Editing an antibody Fv against a Flavobacteriaceae biotin/lipoyl-binding protein

Target, possibly one domain of the protein: MEKKGTTSTQTETKLEKGKTQSIFLPTTGNQRGFILTKWYVKPGDIVKSGDVICEIENKKITMEFETFYSGKIVNTCRLNQKLTNGTEIVKIVGI

Starting Fv: VH: QVQLQESGAEVMKPGASVKISCKATGYTFTDYNMEWVKQRPGHGLEWIGEIDPGDGDTYYNEKFKGKATFTADTSSNTAYMQLSSLTSEDSAVYYCARLFFWTEYWGQGTTLTVSS VL: DIELTQSPATLSVTPGDSVSLSCRASQSVKNLLHWYQQKSHESPRLLIKYVLVRLSGIPSRFSGSGSGTDFTLSINSVETEDFGMYFCQQTSSAPITFGGGTKLEIK

The predicted pose of the binder on its target:
Amino acid sequence: MEKKGTTSTQTETKLEKGKTQSIFLPTTGNQRGFILTKWYVKPGDIVKSGDVICEIENKKITMEFETFYSGKIVNTCRLNQKLTNGTEIVKIVGI
Amino acid sequence: QVQLQESGAEVMKPGASVKISCKATGYTFTDYNMEWVKQRPGHGLEWIGEIDPGDGDTYYNEKFKGKATFTADTSSNTAYMQLSSLTSEDSAVYYCARLFFWTEYWGQGTTLTVSS
Amino acid sequence: DIELTQSPATLSVTPGDSVSLSCRASQSVKNLLHWYQQKSHESPRLLIKYVLVRLSGIPSRFSGSGSGTDFTLSINSVETEDFGMYFCQQTSSAPITFGGGTKLEIK
């Protein structure tokens, strides 16, 4: 499909049981104004590395976000939330 | 298969300008920003800035404003960086790269030598 | 600008040794810290993204740790192909910045 997004080029990363990691929006210089537009997962869901978990978009592109980590979704940012540099998109705990 | 192919090495005199090219293949050129990075011995890697080839929008590291100018040609899938008013401090290897979010691809590097 | 300070500048080791490379940020970069390897006459290669996430094809002897301002790349039982330069990079704040590098060389 045509949407811009990450393609997994990584080894599956399982978090140690009880350990958490967050995925933050990194800076991209001139690409700004991202909004989280769709969730494919919710807190409590079990995910594996490479699963598409949400979409973000700005005026130029739509991006599918994949999780880096296998584990359980603990927290998500809100639908239609404006994303700034360093915004926590999701937190995942190892199981 | 993503590939970034840079133009060949350049030897230039102080005060001149040079234009380095970066041809992209294996992906939709206008979908991702192109980054430019400078590498000198003893100074490591310096991010120069980026261009969005889709609309020509640019962002420059403040250290390189006035030195570097980015353009992109969507008909040839080629990004360009022009360096002006060359000095010996501009002697370096210059990389184009696609460093967006979770993936990375690098050109092979273009060596620029500025000597009198 | 966020400054990344790598130490030591040079590590001289024998294959089989285990080593740790340090990267310290001038302010918090959260987990937006990445590690590159660069061998002589080659472009940089991404090893580990977001402190912990090893790219496909990167040997398991490489691992990362840390958060905030203090980060470590560990190489367990160095092999001869591991010699070269290692750089950290942050993407927490523009401009994107790199550390000065650590050279890993044979003793």

The site combines an exposed hydrophobic patch (target Phe24, Pro26, Ile61, Met63, Phe65 and Phe68) with a polar loop at Thr27 to Gln31, Lys60 and the N-terminal stretch. The heavy chain (HC) puts CDR-H3 aromatics on the patch and CDR-H2 aspartates against Lys60, while the light chain (LC) covers Phe24, Phe68 and Tyr69.

All structures and binding outcomes here come from computation, not measurement. Numbering is sequential along each chain, and residues without an HC or LC label are the target's. Each mutant is built on and compared with the best design so far, the template.

The first mutant pairs LC Tyr50Trp with LC Val53Phe and ranks far worse. Both original CDR-L2 residues rest on Phe68, with LC Val53 also touching Gln10 and Tyr69. The mutant has no reliable pose. Crowding around Phe68 is plausible, but either edit could be responsible.

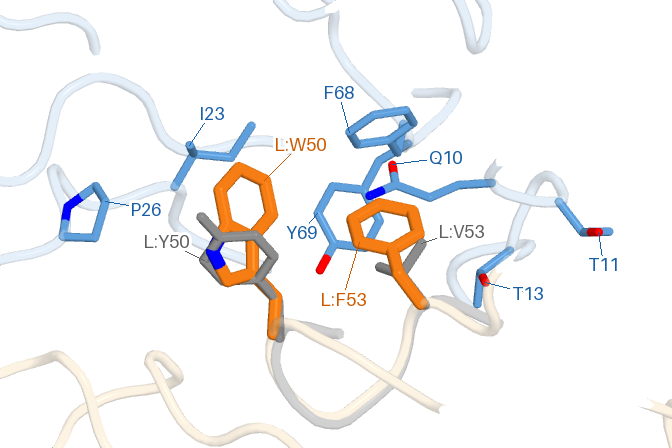
LC Tyr50Trp and Val53Phe near target Phe68 and Tyr69, with old side chains gray, new ones orange and target residues blue. Throughout, dashed lines are the polar contacts of just the one model drawn; the text goes by what most predictions agree on, which may be fewer bonds.

LC Val53Gln alone is predicted to be very harmful. Again the Fv cannot be placed with confidence, which suggests that a longer, polar side chain is a poor substitute for compact valine against the two target rings.

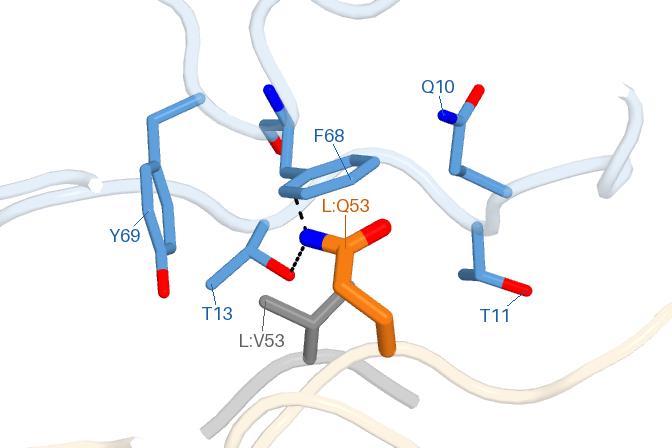
LC Val53Gln with target Gln10, Phe68 and Tyr69.

With HC Glu35Asp and LC Leu55Met, the modelled interaction gets stronger, and this mutant becomes the template. HC position 35 (CDR-H1) has no stable target contact in either form, and LC position 55 (CDR-L2) only grazes the Thr11 region. Elsewhere HC Asp31 gains packing on Ile61 while hydrogen bonds to Gly29 and Asn30 disappear, so the contacts leave the gain unexplained.

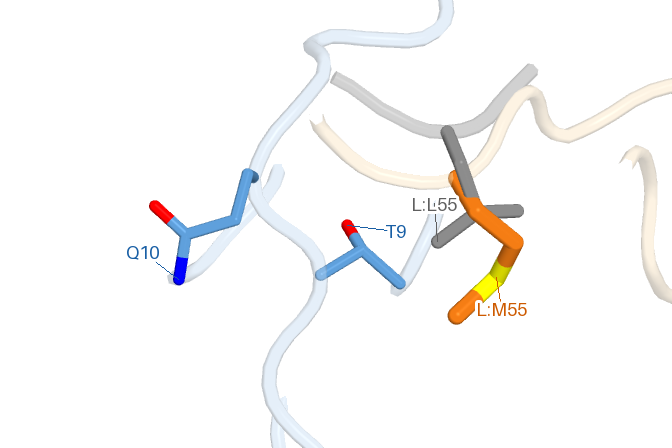
LC Leu55Met beside target Thr9 and Gln10.

Combining LC Asn31Tyr with LC Leu52Phe gives a much poorer predicted binder. In the template, LC Asn31 (CDR-L1) hydrogen-bonds to Gln21 and the Ser22 backbone and lies against Phe24, while LC Leu52 touches Tyr69. No dependable pose emerges; lost hydrogen bonds or added bulk could each be the cause.

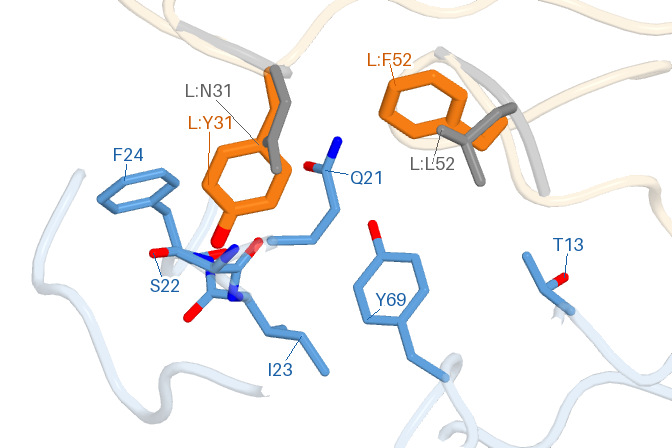
LC Asn31Tyr and Leu52Phe, laid onto the earlier design's pose, near target Gln21, Ser22, Phe24 and Tyr69.

LC Arg54Leu is predicted to be harmless but no help, so the template stays. The arginine bonds to Thr11 through its backbone, whereas leucine merely brushes Thr9. Neither that bond nor the charge seems to matter much.

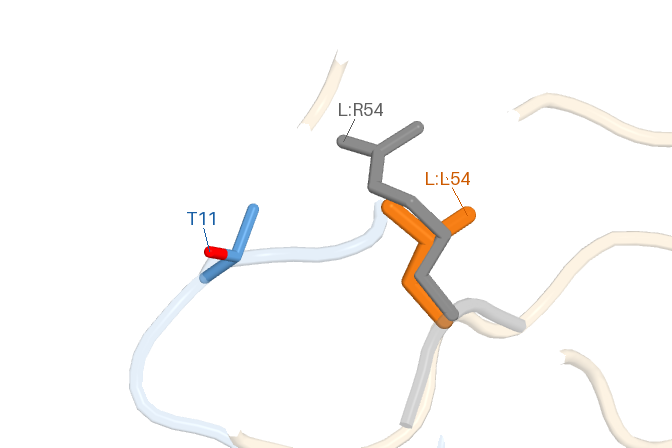
LC Arg54Leu next to target Thr11.

HC Tyr59His, in CDR-H2, ranks about level with the template and is not kept. Tyrosine lies over Gly29 and Asn30, while the smaller histidine makes no lasting contact. Backbone hydrogen bonds involving Asn30 and Thr27 also go, apparently at little cost.

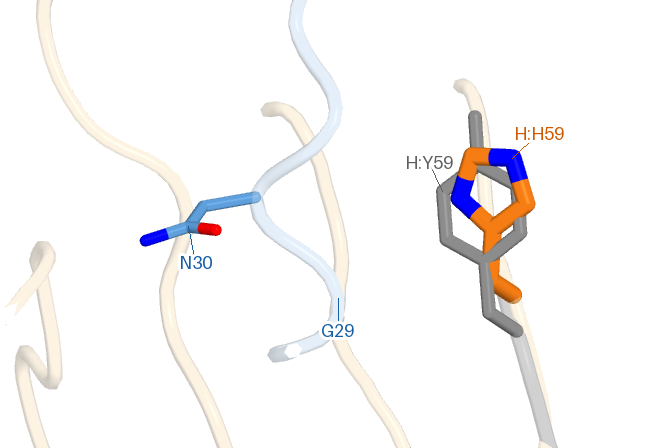
HC Tyr59His by target Gly29 and Asn30.

After HC Asp31Tyr, the modelled interaction is essentially unchanged. This CDR-H1 aspartate touches Ile61 and sits near the like-charged Glu2. Tyrosine removes that charge and spreads across Lys3, Lys60 and Ile61, but more contact brings no net benefit, and the aspartate stays.

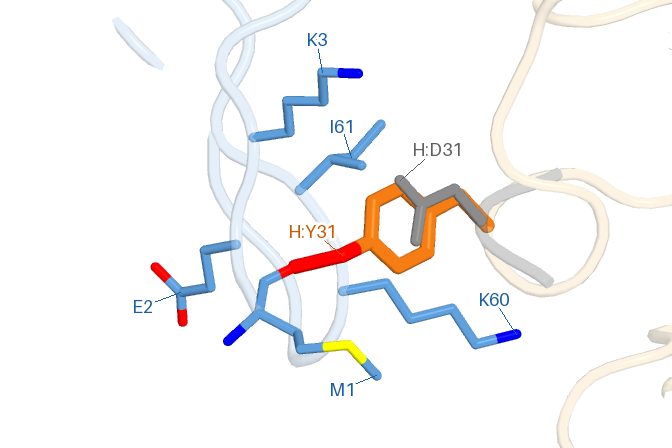
HC Asp31Tyr among target Glu2, Lys3, Lys60 and Ile61.

LC Val53Trp underperforms badly in silico. Valine's packing on Phe68 and Tyr69 gives way to an uncertain pose. Tryptophan is hydrophobic too, so size and shape probably count here as well as polarity.

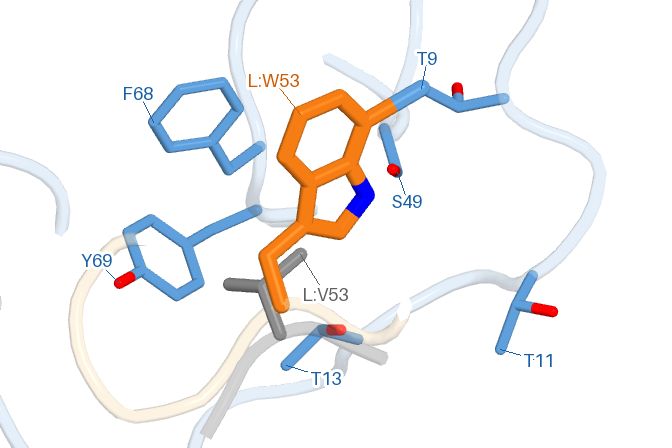
LC Val53Trp near target Phe68 and Tyr69.

The mutant carrying HC Thr30Asp and LC Val53Asn ranks worse. HC position 30 keeps its backbone hydrogen bond to Lys60. LC Asn53, close to valine in size, still meets Phe68 and Tyr69 and adds hydrogen bonds to Thr13 and Tyr69, while LC Arg54 loses its bond to Thr11. The cost of burying an amide may outweigh the new bonds, though the HC edit could also contribute.

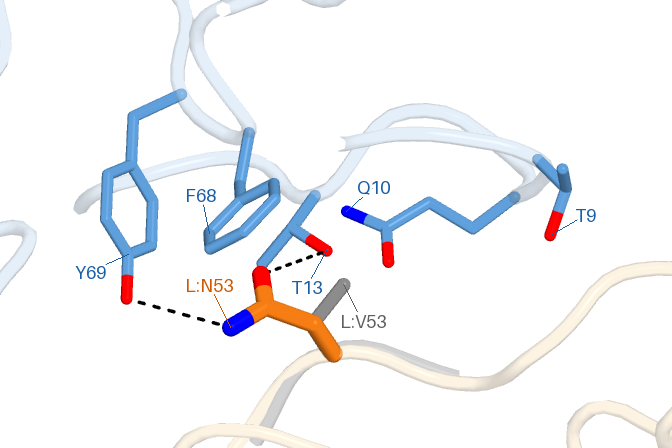
LC Val53Asn with target Thr13, Phe68 and Tyr69.

LC Met55Arg weakens the modelled interaction. Both residues only skim the stretch around Thr11, and the neighbouring LC Arg54 again loses its bond there. Direct contacts say little, but a charge with no evident partner may disturb the loop.

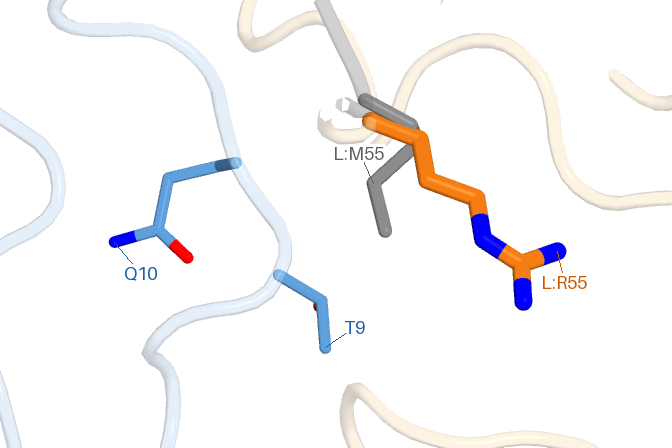
LC Met55Arg beside target Thr9 and Gln10.

HC Asp31Asn outperforms the template in silico and replaces it. Asparagine drops the negative charge near Glu2 and packs on Lys60 instead of Ile61. Tyrosine also removes that charge without helping, so the benefit probably depends on being both neutral and small.

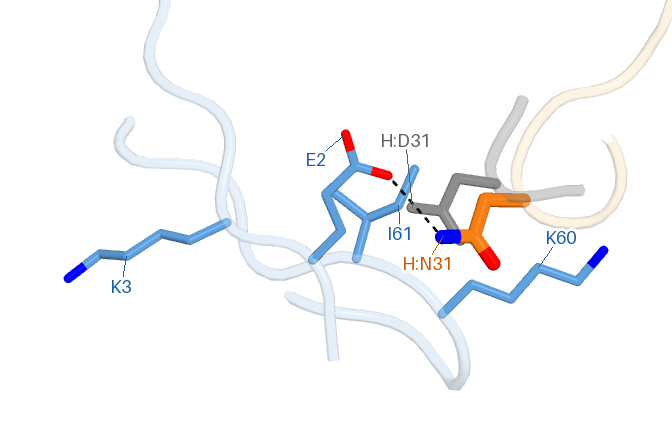
HC Asp31Asn among target Glu2, Lys3, Lys60 and Ile61.

Together, HC Phe100Asn, LC Met55Leu and LC Ala94Tyr are predicted to be severely harmful. In the template, HC Phe100 (CDR-H3) nestles against Gln31, Phe34, Ile61 and Met63, LC Met55 touches Thr9, and LC Ala94 (CDR-L3) hardly reaches Thr27. The mutant has no trustworthy pose. Taking an aromatic ring off the hydrophobic patch is the likeliest cause, although that edit is not tested alone.

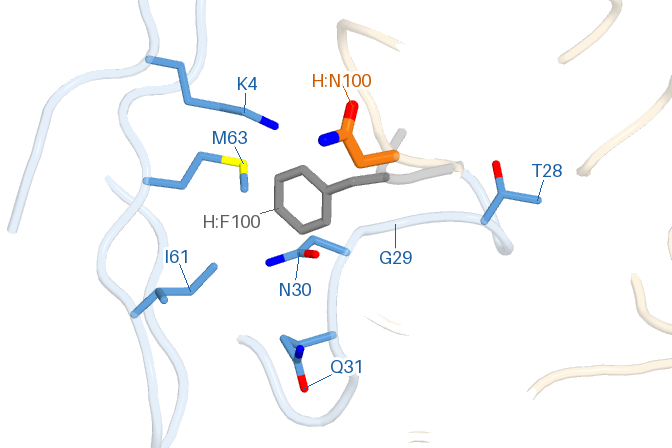
HC Phe100Asn with target Gln31, Ile61 and Met63.

LC Ser56Met, Ser92Leu and Ser93Asn yield a better predicted binder, and all three enter the template. LC Met56 gives up serine's hydrogen bond to Ser8 but keeps the backbone bond to Thr9 and the packing on Thr9 and Gln10. The CDR-L3 serines scarcely reach Thr27, whereas LC Leu92 (through its backbone) and LC Asn93 both hydrogen-bond to Asn85. This new foothold may explain the gain, but HC also adds bonds to Asn30, and no single edit can be credited.

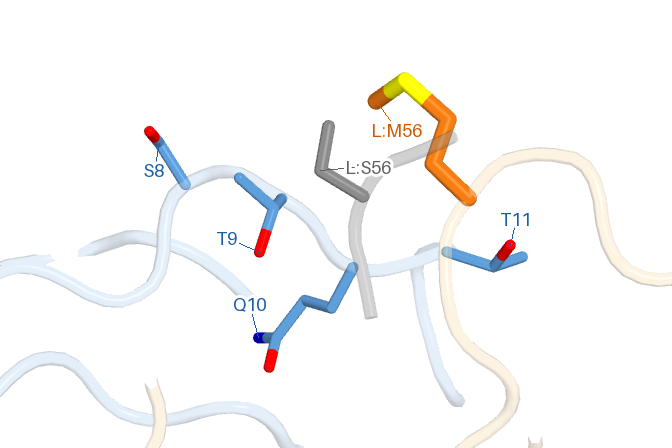
LC Ser56Met along target Ser8, Thr9 and Gln10.

With HC Thr30Gln, HC Asp57Phe and LC Asn31Ile, the modelled interaction gets much weaker. HC Gln30 gains a backbone bond to Lys60, but HC Phe57 (CDR-H2) loses the Lys60 salt bridge and a backbone bond to Asn30. LC Ile31 packs on Gln21 and Phe24 without asparagine's hydrogen bonds to Gln21 and Ser22. Replacing paired polar groups with hydrophobic ones is a likely cost at either position.

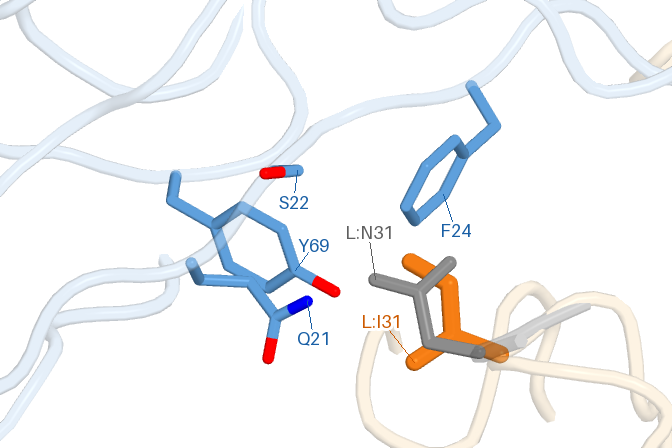
LC Asn31Ile against target Gln21, Ser22 and Phe24.

LC Tyr50Ser is predicted to be helpful and is carried forward. Serine still touches Phe68, though tyrosine's hydrogen bond to the Phe24 backbone is gone. Across the interface, HC Asn31 and HC Tyr32 gain backbone partners in Lys4 and Thr6. Less bulk beside Phe68 may let the whole Fv settle differently, which also fits the poor result of the mutant with tryptophan here.

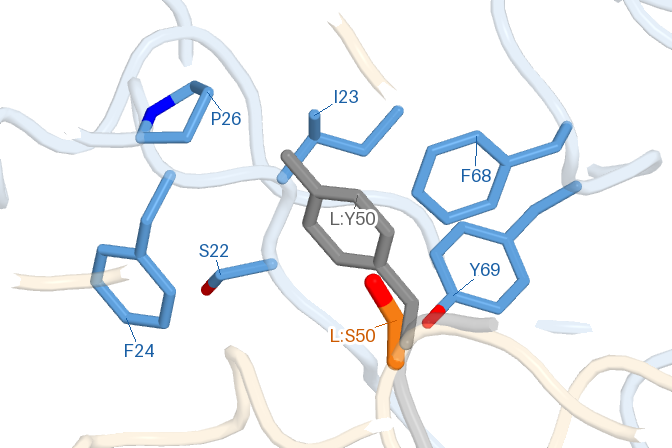
LC Tyr50Ser near target Phe24, Pro26 and Phe68.

HC Gly54Glu plus HC Trp102Met underperforms in silico. The CDR-H2 glycine just brushes Lys3, and glutamate finds no steady partner. HC Trp102 spans Thr7, Ile23, Pro26, Phe65 and Phe68, of which methionine keeps only Phe68. Losing the broad ring probably hurts, though the glycine edit may share the blame.

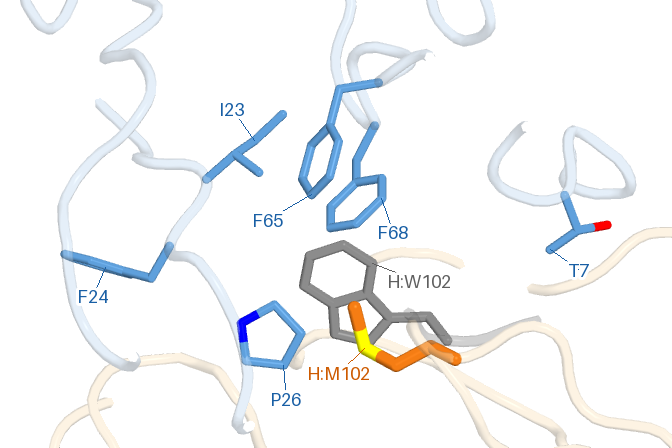
HC Trp102Met with target Ile23, Pro26, Phe65 and Phe68.

A mutant with HC Asp57Tyr, HC Phe101Leu and LC Met56Arg ranks about the same, leaving the template in place. HC Tyr57 still touches Asn30 but loses salt bridges to Arg32 and Lys60. HC Leu101 keeps only Pro26 and Met63 from phenylalanine's wider footprint, and LC Arg56 shifts its backbone bond from Gln10 to Thr9. New CDR-H1 bonds to Lys60 and Gln31 may offset the losses. Since HC position 57 can lose its charge here, LC Asn31Ile becomes a stronger suspect in the earlier triple mutant.

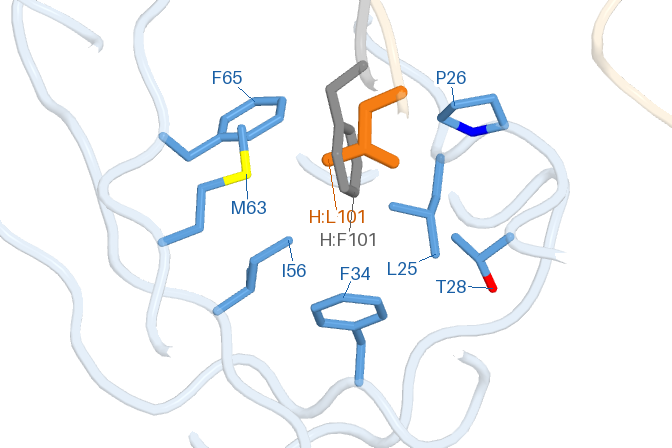
HC Phe101Leu near target Leu25, Pro26, Phe34 and Met63.

HC Asp55Arg makes a far poorer predicted binder. The CDR-H2 aspartate forms a salt bridge with Lys60, whereas arginine presses a positive charge against the same lysine. CDR-H1 also loses hydrogen bonds to Thr6 and Asn30. Turning attraction into repulsion is the natural explanation.

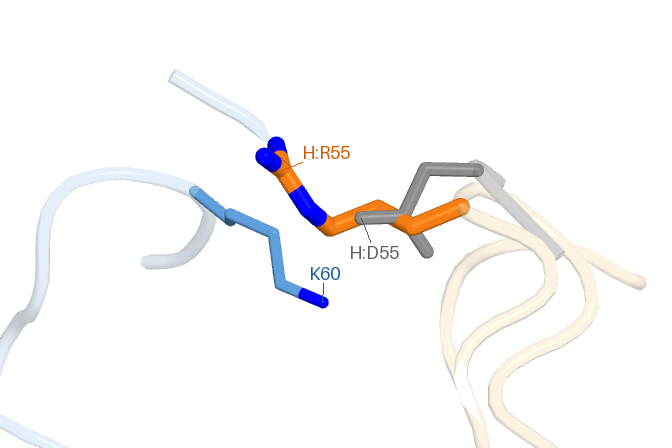
HC Asp55Arg facing target Lys60.

The best design overall is the template established by LC Tyr50Ser, which has a confidently modelled interface and ranks far better than the start. It carries HC Asp31Asn and Glu35Asp, and LC Tyr50Ser, Leu55Met, Ser56Met, Ser92Leu and Ser93Asn.

Final Fv: VH: QVQLQESGAEVMKPGASVKISCKATGYTFTNYNMDWVKQRPGHGLEWIGEIDPGDGDTYYNEKFKGKATFTADTSSNTAYMQLSSLTSEDSAVYYCARLFFWTEYWGQGTTLTVSS VL: DIELTQSPATLSVTPGDSVSLSCRASQSVKNLLHWYQQKSHESPRLLIKSVLVRMMGIPSRFSGSGSGTDFTLSINSVETEDFGMYFCQQTLNAPITFGGGTKLEIK

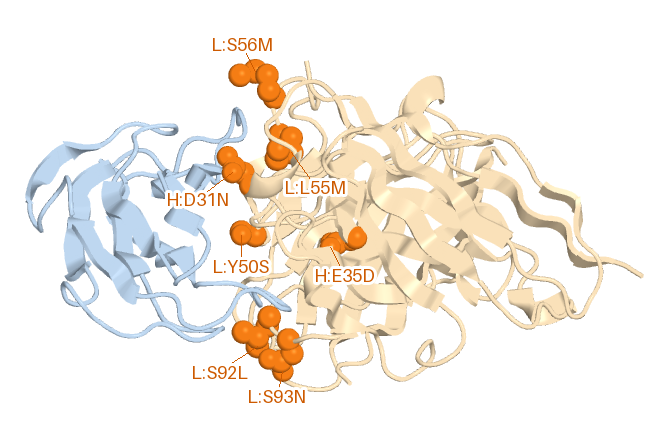
The whole final complex, with the target pale blue, the binder pale orange and side chains that differ from the start as orange spheres.

For this target, the predictions favor aromatics at HC 100 and 102 over the patch around Ile61, Met63, Phe65 and Phe68, although the evidence comes from combined edits. HC 101 also covers the patch but may tolerate leucine. Near Lys60 they favor aspartate at HC 55 and a small neutral amide at HC 31. Beside Phe68 and Tyr69 they favor compact residues, serine at LC 50 and valine at LC 53. More tentatively, they favor asparagine at LC 31 for Gln21 and Ser22, and a CDR-L3 that hydrogen-bonds to Asn85. The things to avoid are bulky or polar replacements at LC 53, arginine at LC 55, and a positive charge at HC 55 facing Lys60.